The target is the FlgN protein from Phyllobacteriaceae, with the sequence: MASIFAFRTRSPDRDRETDVTRFEQLARSLDQLTSEIEAERTGIRNRYEAVSANAAFLVEAMDNSEASSRRADDMDRWTESLKTCLRRIEALGRQTELIAGLRHALDTFVDEGRKADEGSSAASAPEEVRHRP

The starting design is a minibinder of 66 residues: SLERAIGFNKALKSALEKQISSRESAIAASSDEEENAENRSMIAKMEEILEKVKKYIAIYEAEEAS

The predicted pose of the binder on its target:
């Protein structure tokens, strides 16, 4: 028969505290990452706004009789900037959605564990004289 | 802000649509194939960007409504 120390290294209360601490740390990390991604997304959006406003001005100033390669090169330059910003904004949106899903799954897991602990504690209390918590 | 982002993109959309229309009219009015080829190339580039600008507007108008 294994000793109590070989079978368990800590009390059930300390095991619960360890688990809660770990999941709280994960939740904080997910919240921090969401905040960082949204900050970057806002910054890229502001850059996209600036490039698109400048591009709108330049396109409005174009003369339709001016079919020059110089204008094509200018257009290629700001076009690539817009496409790069838009691509990043879309990618960050997908990342935010992923992290929100993970956060929800974590909340569900923690809540289900809490309910299971409450049910187990309630079931054991009536058979033994227990102190009230 | 989201309102400014939408506004700037609508301005760019309008500017691109005007340019495309002007160059289409120039092609219809001209028999200079070199000039017409250059106008067609420019229209193709503007249409590519116009498609992406329309997507941007649609995404952010949906976000504003929520």
């Amino acid at each position: 028969m294994a000793s109590i120390f070989a079978f368990r290294t800590r009390s059930p209360d300390r095991d619960r505290e360890t688990d809660v601490t770990r999941f709280e740390q994960l939740a904080r990390s997910l919240d921090q990452l969401t905040s960082e991604i949204e900050a970057e997304r806002t910054g890229i959006r502001n850059r996209y706004e600036a490039v698109s406003a400048n591009a709108a001005f330049l396109v409005e100033a174009m003369d339709n009789s001016e079919a020059s390669s110089r204008r094509a090169d200018d257009m290629d330059r700001w076009t690539e900037s817009l496409k790069t910003c838009l691509r990043r904004i879309e990618a960050l949106g997908r990342q935010t959605e992923l992290i929100a899903g993970l956060r929800h799954a974590l909340d569900t897991f923690v809540d289900e564990g809490r309910k299971a602990d409450e049910g187990s504690s309630a079931a054991s209390a009536p058979e033994e004289v227990r102190h009230r918590p | 802000s989201l309102e400014r982002a939408i506004g700037f993109n609508k301005a760019l959309k309008s500017a691109l649509e005007k340019q495309i229309s002007s160059r289409e009219s120039a092609i219809a009015a001209s028999s200079d194939e070199e000039e017409n080829a250059e106008n067609r190339s420019m229209i193709a580039k503007m249409e590519e960007i116009l498609e992406k600008v329309k997507k941007y507007i649609a995404i952010y108008e949906a976000e504003e409504a929520s």

The site is largely helical. On the target, nonpolar residues such as Ala55, Ala56, Val59, Met75 and Leu86 lie among charged ones, including Arg41, Arg45, Glu49 and Asp76. The binder meets this surface with two helices. All structures here are computed, and each reported effect rests on how a structure prediction model rates the interface, not on measurement. Each candidate applies its swaps to the best design so far, called the baseline.

## Candidate 1: positions 16 and 45

Binder Leu16 to Ile changes a residue resting on target Val59, while Lys45 to Met removes the salt-bridge partner of target Asp76. Predicted affinity decreases. No reliable pose emerges, so the lost charge is only a possible cause.

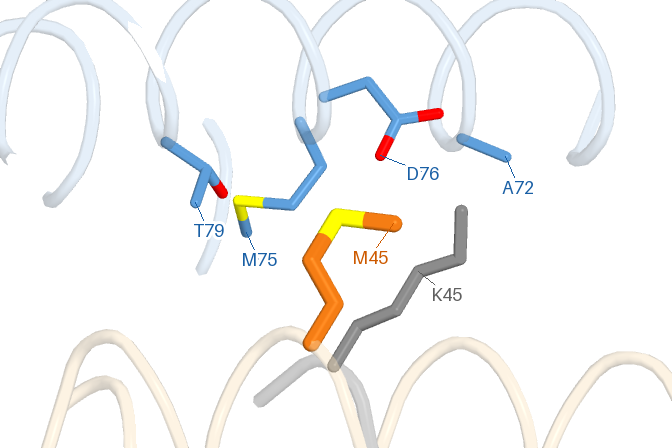
Lys45 to Met near target Met75 and Asp76, with the old side chain gray, the new one orange and target residues blue. Each close-up shows one of several predicted models, with close polar atoms joined by dashes; a bond that most other predictions lack is treated as absent in the text.

## Candidate 2: positions 12 and 60

Leu12 to Val shortens a side chain lying against target Ser52, Ala55 and Ala56, and Tyr60 to Phe alters one against target Arg45. Computed binding goes down. The binder's placement is uncertain, but valine may be too short to cover those small residues.

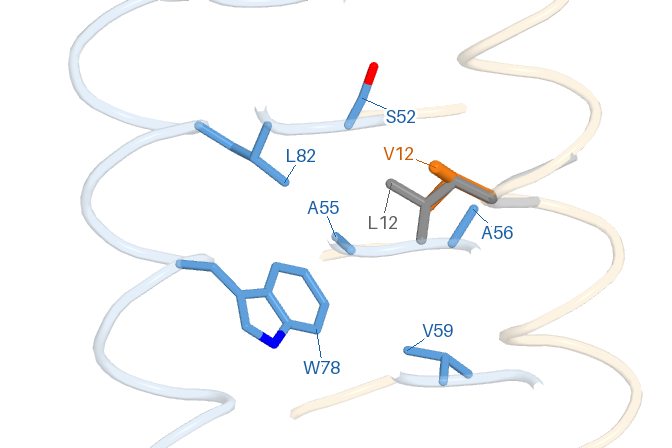
Leu12 to Val, overlaid on the baseline pose, near target Ser52, Ala55 and Ala56.

## Candidate 3: positions 12 and 38

Leu12 to Val now accompanies Glu38 to His, at a position that only grazes target Ala67. The modelled interface deteriorates, without a dependable pose. Suspicion falls on the repeated valine, although it is not tested alone.

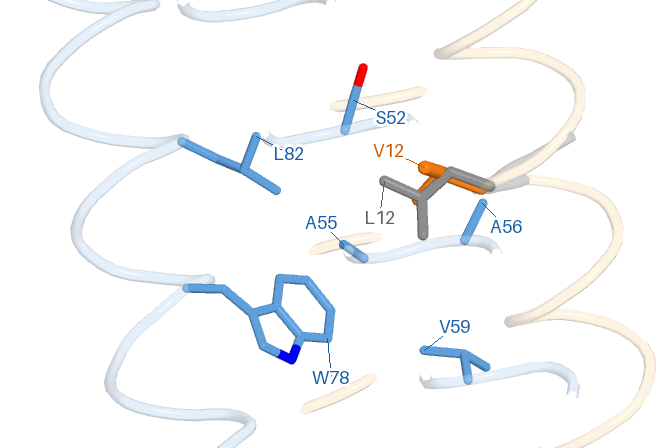
Leu12 to Val, overlaid on the baseline pose, near target Ala55, Ala56 and Val59.

## Candidate 4: positions 8 and 56

Phe8 to Ala removes a ring from target Glu49 and Ala53, and Tyr56 to Leu removes another from target Tyr48 and Leu86. Predicted affinity increases greatly, and both swaps enter the baseline.

Ala8 still touches target Glu49, and Leu56 target Leu86. Binder Leu2, Glu38 and Lys52 gain contacts with target Arg45, Ala67 and Leu82, respectively, while binder Asn9 loses its hydrogen bond to target Tyr48. Smaller side chains may let the helices settle better, but neither swap can be credited separately.

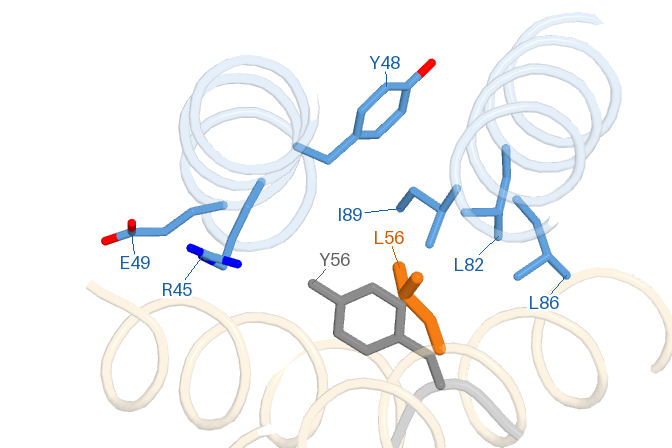
Tyr56 to Leu near target Tyr48, Leu82 and Leu86.

## Candidate 5: positions 1 and 23

Ser1 to His changes the binder's tip, which brushes target Arg45, Asn46 and Glu49; Arg23 to Ile changes its contact with target Asn64. This candidate is expected to be a much weaker binder. It has no clear pose, though a branched, nonpolar residue may suit the polar loop around Asn64 poorly.

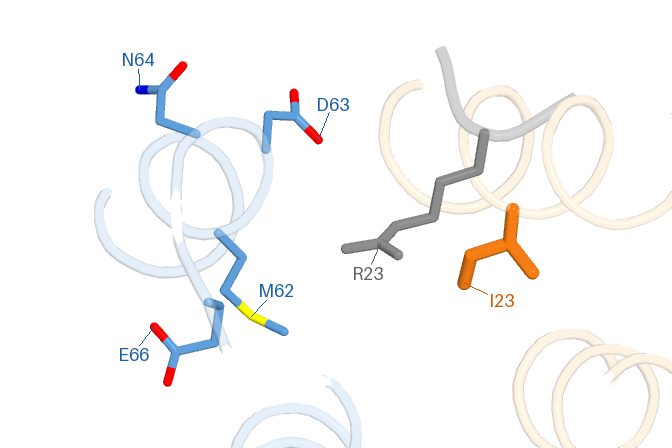
Arg23 to Ile near target Asp63, Asn64 and Glu66.

## Candidate 6: positions 12 and 60

Leu12 to Val, facing target Ser52, Ala55 and Ala56, is paired with Tyr60 to Met, facing target Arg45 and Ile89. Computed binding goes down. Val12 no longer reaches Ser52, Met60 shifts to target Tyr48 and Leu86, and binder Ala5, Ala8 and Ser22 lose contacts. Leucine's reach may help seat the first helix.

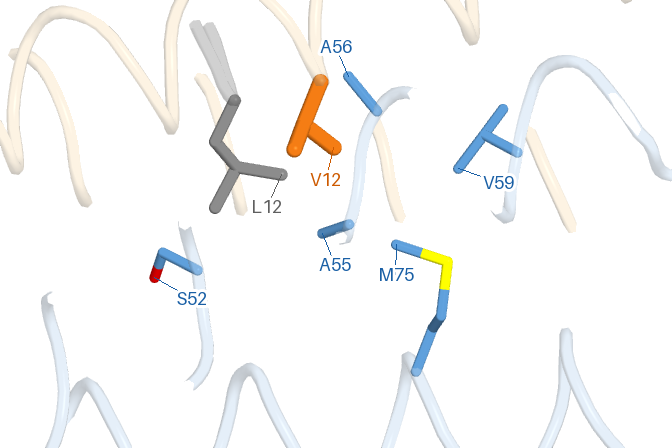
Leu12 to Val near target Ser52, Ala55 and Ala56.

## Candidate 7: positions 45 and 63

The swaps are Lys45 to His and Glu63 to Tyr. The lysine lies along target Ala72 and Met75 and pairs with Asp76, while the glutamate pairs with target Arg41 and Arg45. The modelled interface deteriorates sharply. No trustworthy pose remains, plausibly because neither replacement supplies the full charge those salt bridges need.

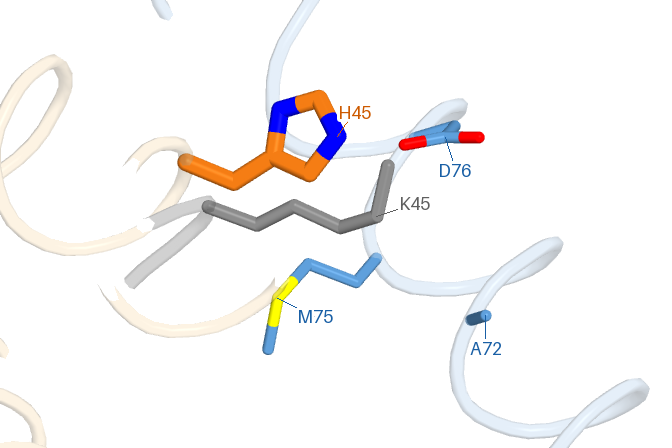
Lys45 to His near target Ala72, Met75 and Asp76.

## Candidate 8: positions 46 and 63

Met46 to Tyr replaces a contact with target Met62 and Met75, and Glu63 to Lys reverses the charge facing target Arg41 and Arg45. Predicted affinity decreases steeply. With the pose unresolved, repulsion by the arginines and crowding by the ring are both possible.

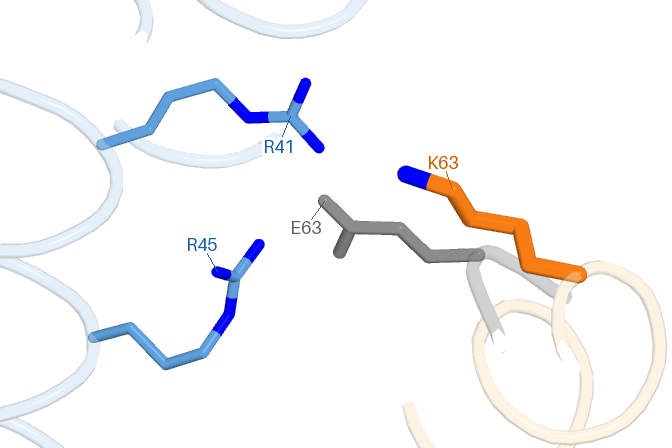
Glu63 to Lys near target Arg41 and Arg45.

## Candidate 9: positions 8 and 46

Ala8 to Met enlarges the residue touching target Glu49, and Met46 to Glu puts a charge beside target Met62 and Met75. Computed binding goes far down. The model cannot place the binder securely; renewed bulk at position 8 or a carboxylate against nonpolar methionines could be responsible.

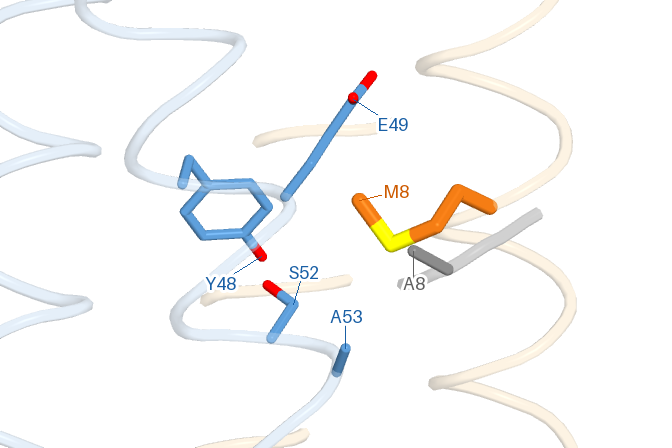
Ala8 to Met near target Glu49, Ser52 and Ala53.

## Candidate 10: positions 4 and 23

Arg4 to Glu and Arg23 to Ile replace arginines touching target Glu49 and Asn64, respectively. A far weaker binder is expected, and its pose is uncertain. Glu4 may repel Glu49, and Ile23 again accompanies a large loss, so either could contribute.

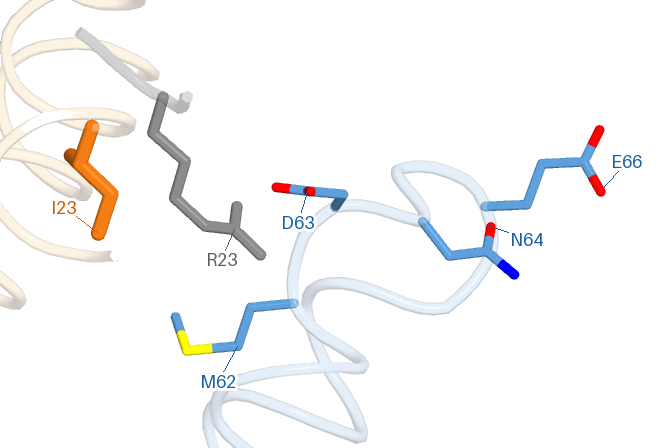
Arg23 to Ile near target Met62, Asp63 and Asn64.

## Candidate 11: positions 48 and 56

Glu48 to Thr replaces a residue that touches target Thr79 and pairs with Lys83; Leu56 to Met changes the contact with target Leu86. Predicted affinity is essentially unchanged, and the baseline stays. Thr48 only skims Thr79, while Met56 additionally reaches target Tyr48 and Ile89. Either the salt bridge matters little or the new packing offsets its loss.

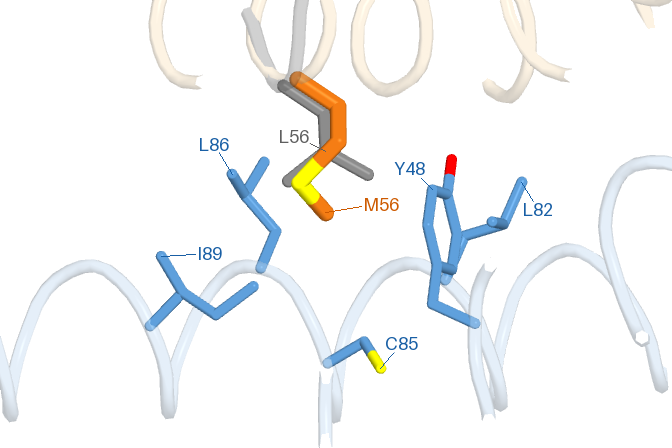
Leu56 to Met near target Tyr48, Leu86 and Ile89.

## Candidate 12: positions 5 and 38

Ala5 to Phe and Glu38 to Arg alter residues resting on target Arg45 and Ala67, respectively. The modelled interface deteriorates. Phe5 spreads over target Arg45, Tyr48 and Glu49, but Arg45 loses its contact with binder Leu2 and its salt bridge to binder Glu63. Arg38 finds no stable partner. The ring may displace more useful interactions than it adds.

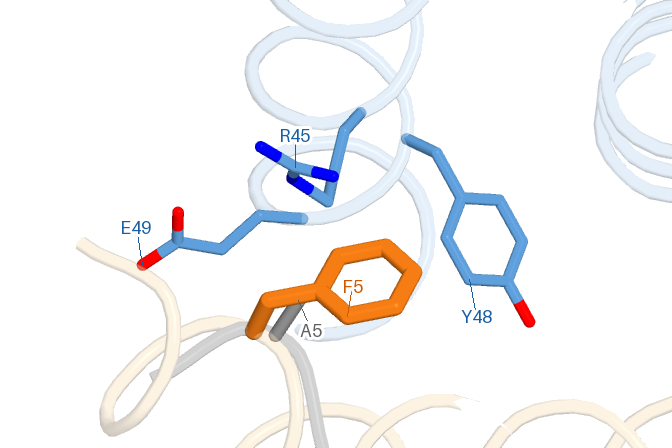
Ala5 to Phe near target Arg45, Tyr48 and Glu49.

## Candidate 13: positions 38 and 56

Glu38 to Asp shortens the side chain on target Ala67, and Leu56 to Ile reshapes the one on target Leu86. Computed binding holds about level, so neither swap is kept. Asp38 loses steady contact, whereas Ile56 touches target Tyr48 as well as Leu86. Position 56 appears to tolerate several medium-sized nonpolar residues.

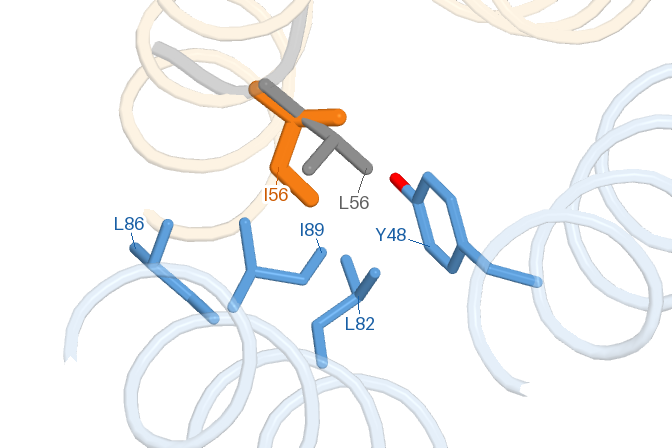
Leu56 to Ile near target Tyr48 and Leu86.

## Candidate 14: positions 9 and 22

Asn9 to Leu and Ser22 to Asp replace the hydrogen-bond partners of target Ser52 and Asn64, respectively. Predicted affinity decreases markedly, and no convincing pose is found. Leucine's side chain cannot hydrogen-bond, and aspartate may be repelled by target Asp63 and Glu66; either could explain the loss.

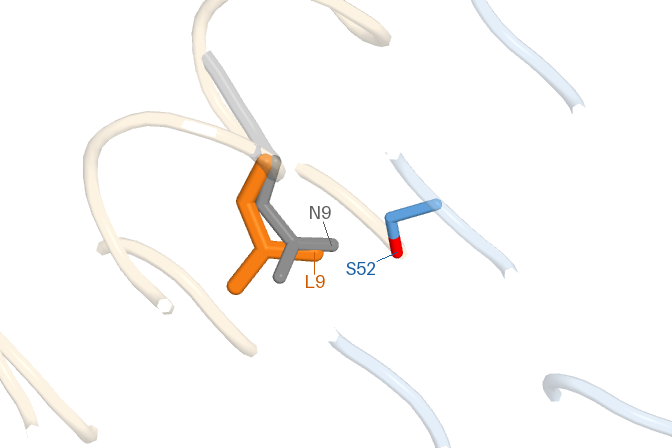
Asn9 to Leu, overlaid on the baseline pose, near target Ser52.

## Candidate 15: positions 9 and 38

Asn9 to Leu, opposite target Ser52, now comes with Glu38 to Ala, opposite target Ala67. Computed binding goes down. The binder adopts a different pose, with Leu9 just grazing target Leu26 and Ala38 making no lasting contact. The Asn9 hydrogen bond may therefore help align the helix.

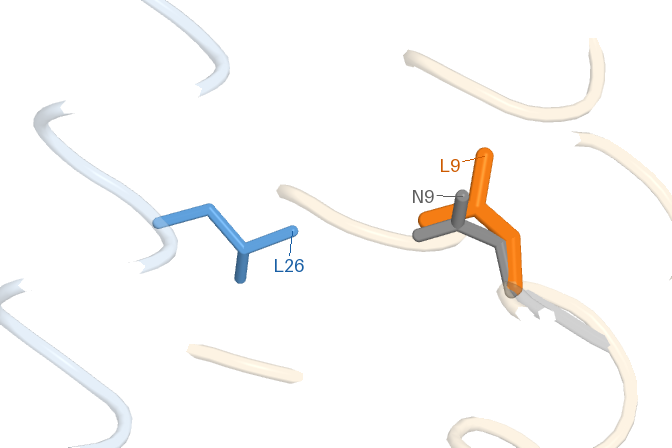
Asn9 to Leu near target Leu26, with the baseline binder overlaid on the new pose.

## Candidate 16: positions 49 and 64

Ile49 to Leu moves a side-chain branch against target Met75, Trp78 and Thr79, while Glu64 to Leu changes a residue with no stable target contact. The modelled interface improves greatly, and both swaps join the baseline.

Leu49 keeps the same neighbours and Leu64 remains unengaged. Binder Val53 now meets target Leu82, and binder Lys45 adds packing against target Asp76. Leucine may fit better or favor the helix more, but the contacts do not reveal which swap matters.

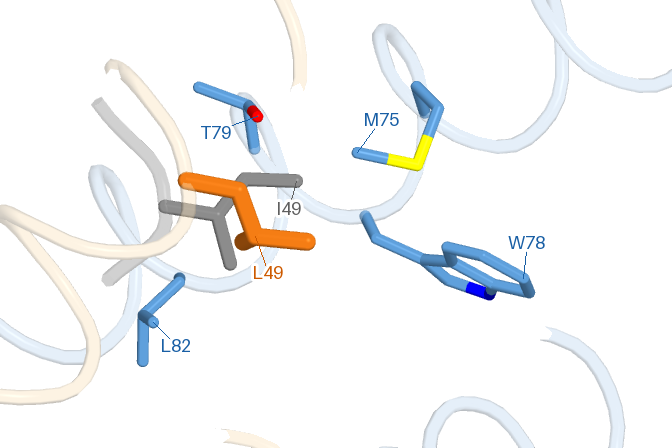
Ile49 to Leu near target Met75, Trp78 and Thr79.

## Candidate 17: positions 1 and 23

Ser1 to His, at the tip brushing target Arg45, Asn46 and Glu49, is combined with Arg23 to Met, beside target Asn64. Predicted affinity stays about the same, and the baseline is retained. His1 grazes Asn46, Met23 has no steady partner, and binder Ser22 loses its hydrogen bond to Asn64. The losses with Ile23 may thus reflect isoleucine itself more than the missing arginine, although the baseline differs.

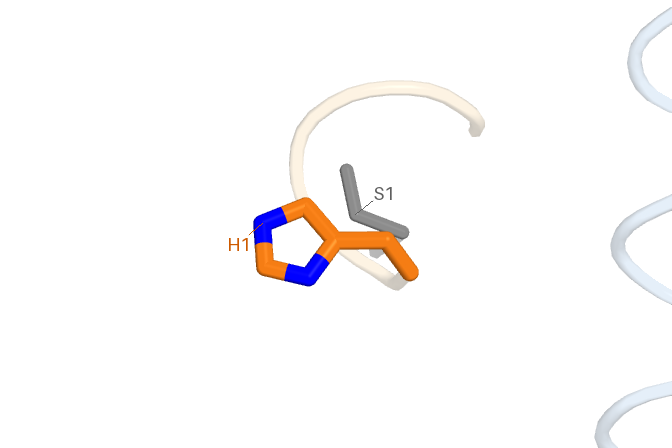
Ser1 to His, with no target residue close enough to draw.

## What the predictions favor

The best design is candidate 16: SLERAIGANKALKSALEKQISSRESAIAASSDEEENAENRSMIAKMEELLEKVKKLIAIYEAELAS

It carries Phe8 to Ala, Ile49 to Leu, Tyr56 to Leu and Glu64 to Leu. Its interface is confidently modelled, and it is expected to be a much stronger binder than the start.

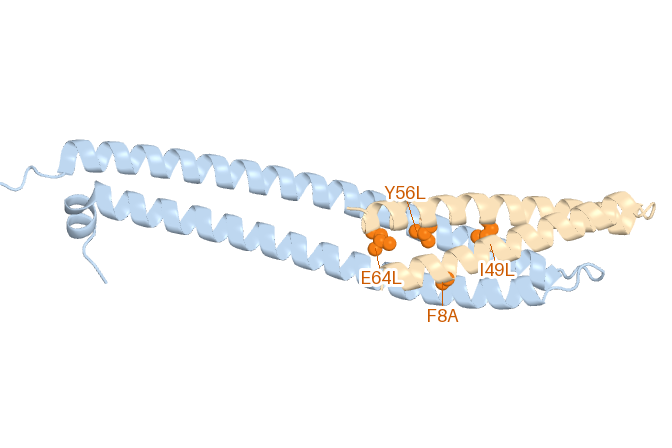
The final complex, with the target pale blue, the binder pale orange and side chains that differ from the start as orange spheres.

Because the swaps come in pairs, preferences at single positions remain inferences. The predictions favor a nonpolar centre: binder Leu12 over target Ser52, Ala55 and Ala56; Met46 against target Met62 and Met75; Leu49 against target Met75, Trp78 and Thr79; and leucine, isoleucine or methionine at position 56 on target Leu86. Binder positions 5 and 8 appear best kept small.

Around this centre, they favor binder Asn9 hydrogen-bonded to target Ser52 and complementary charges: binder Arg4, Lys45 and Glu63 facing target Glu49, Asp76 and the Arg41 and Arg45 pair, respectively. They weigh against removing or reversing those charges, shortening binder Leu12, placing a ring or charge at position 46, and introducing leucine at 9, aspartate at 22 or isoleucine at 23.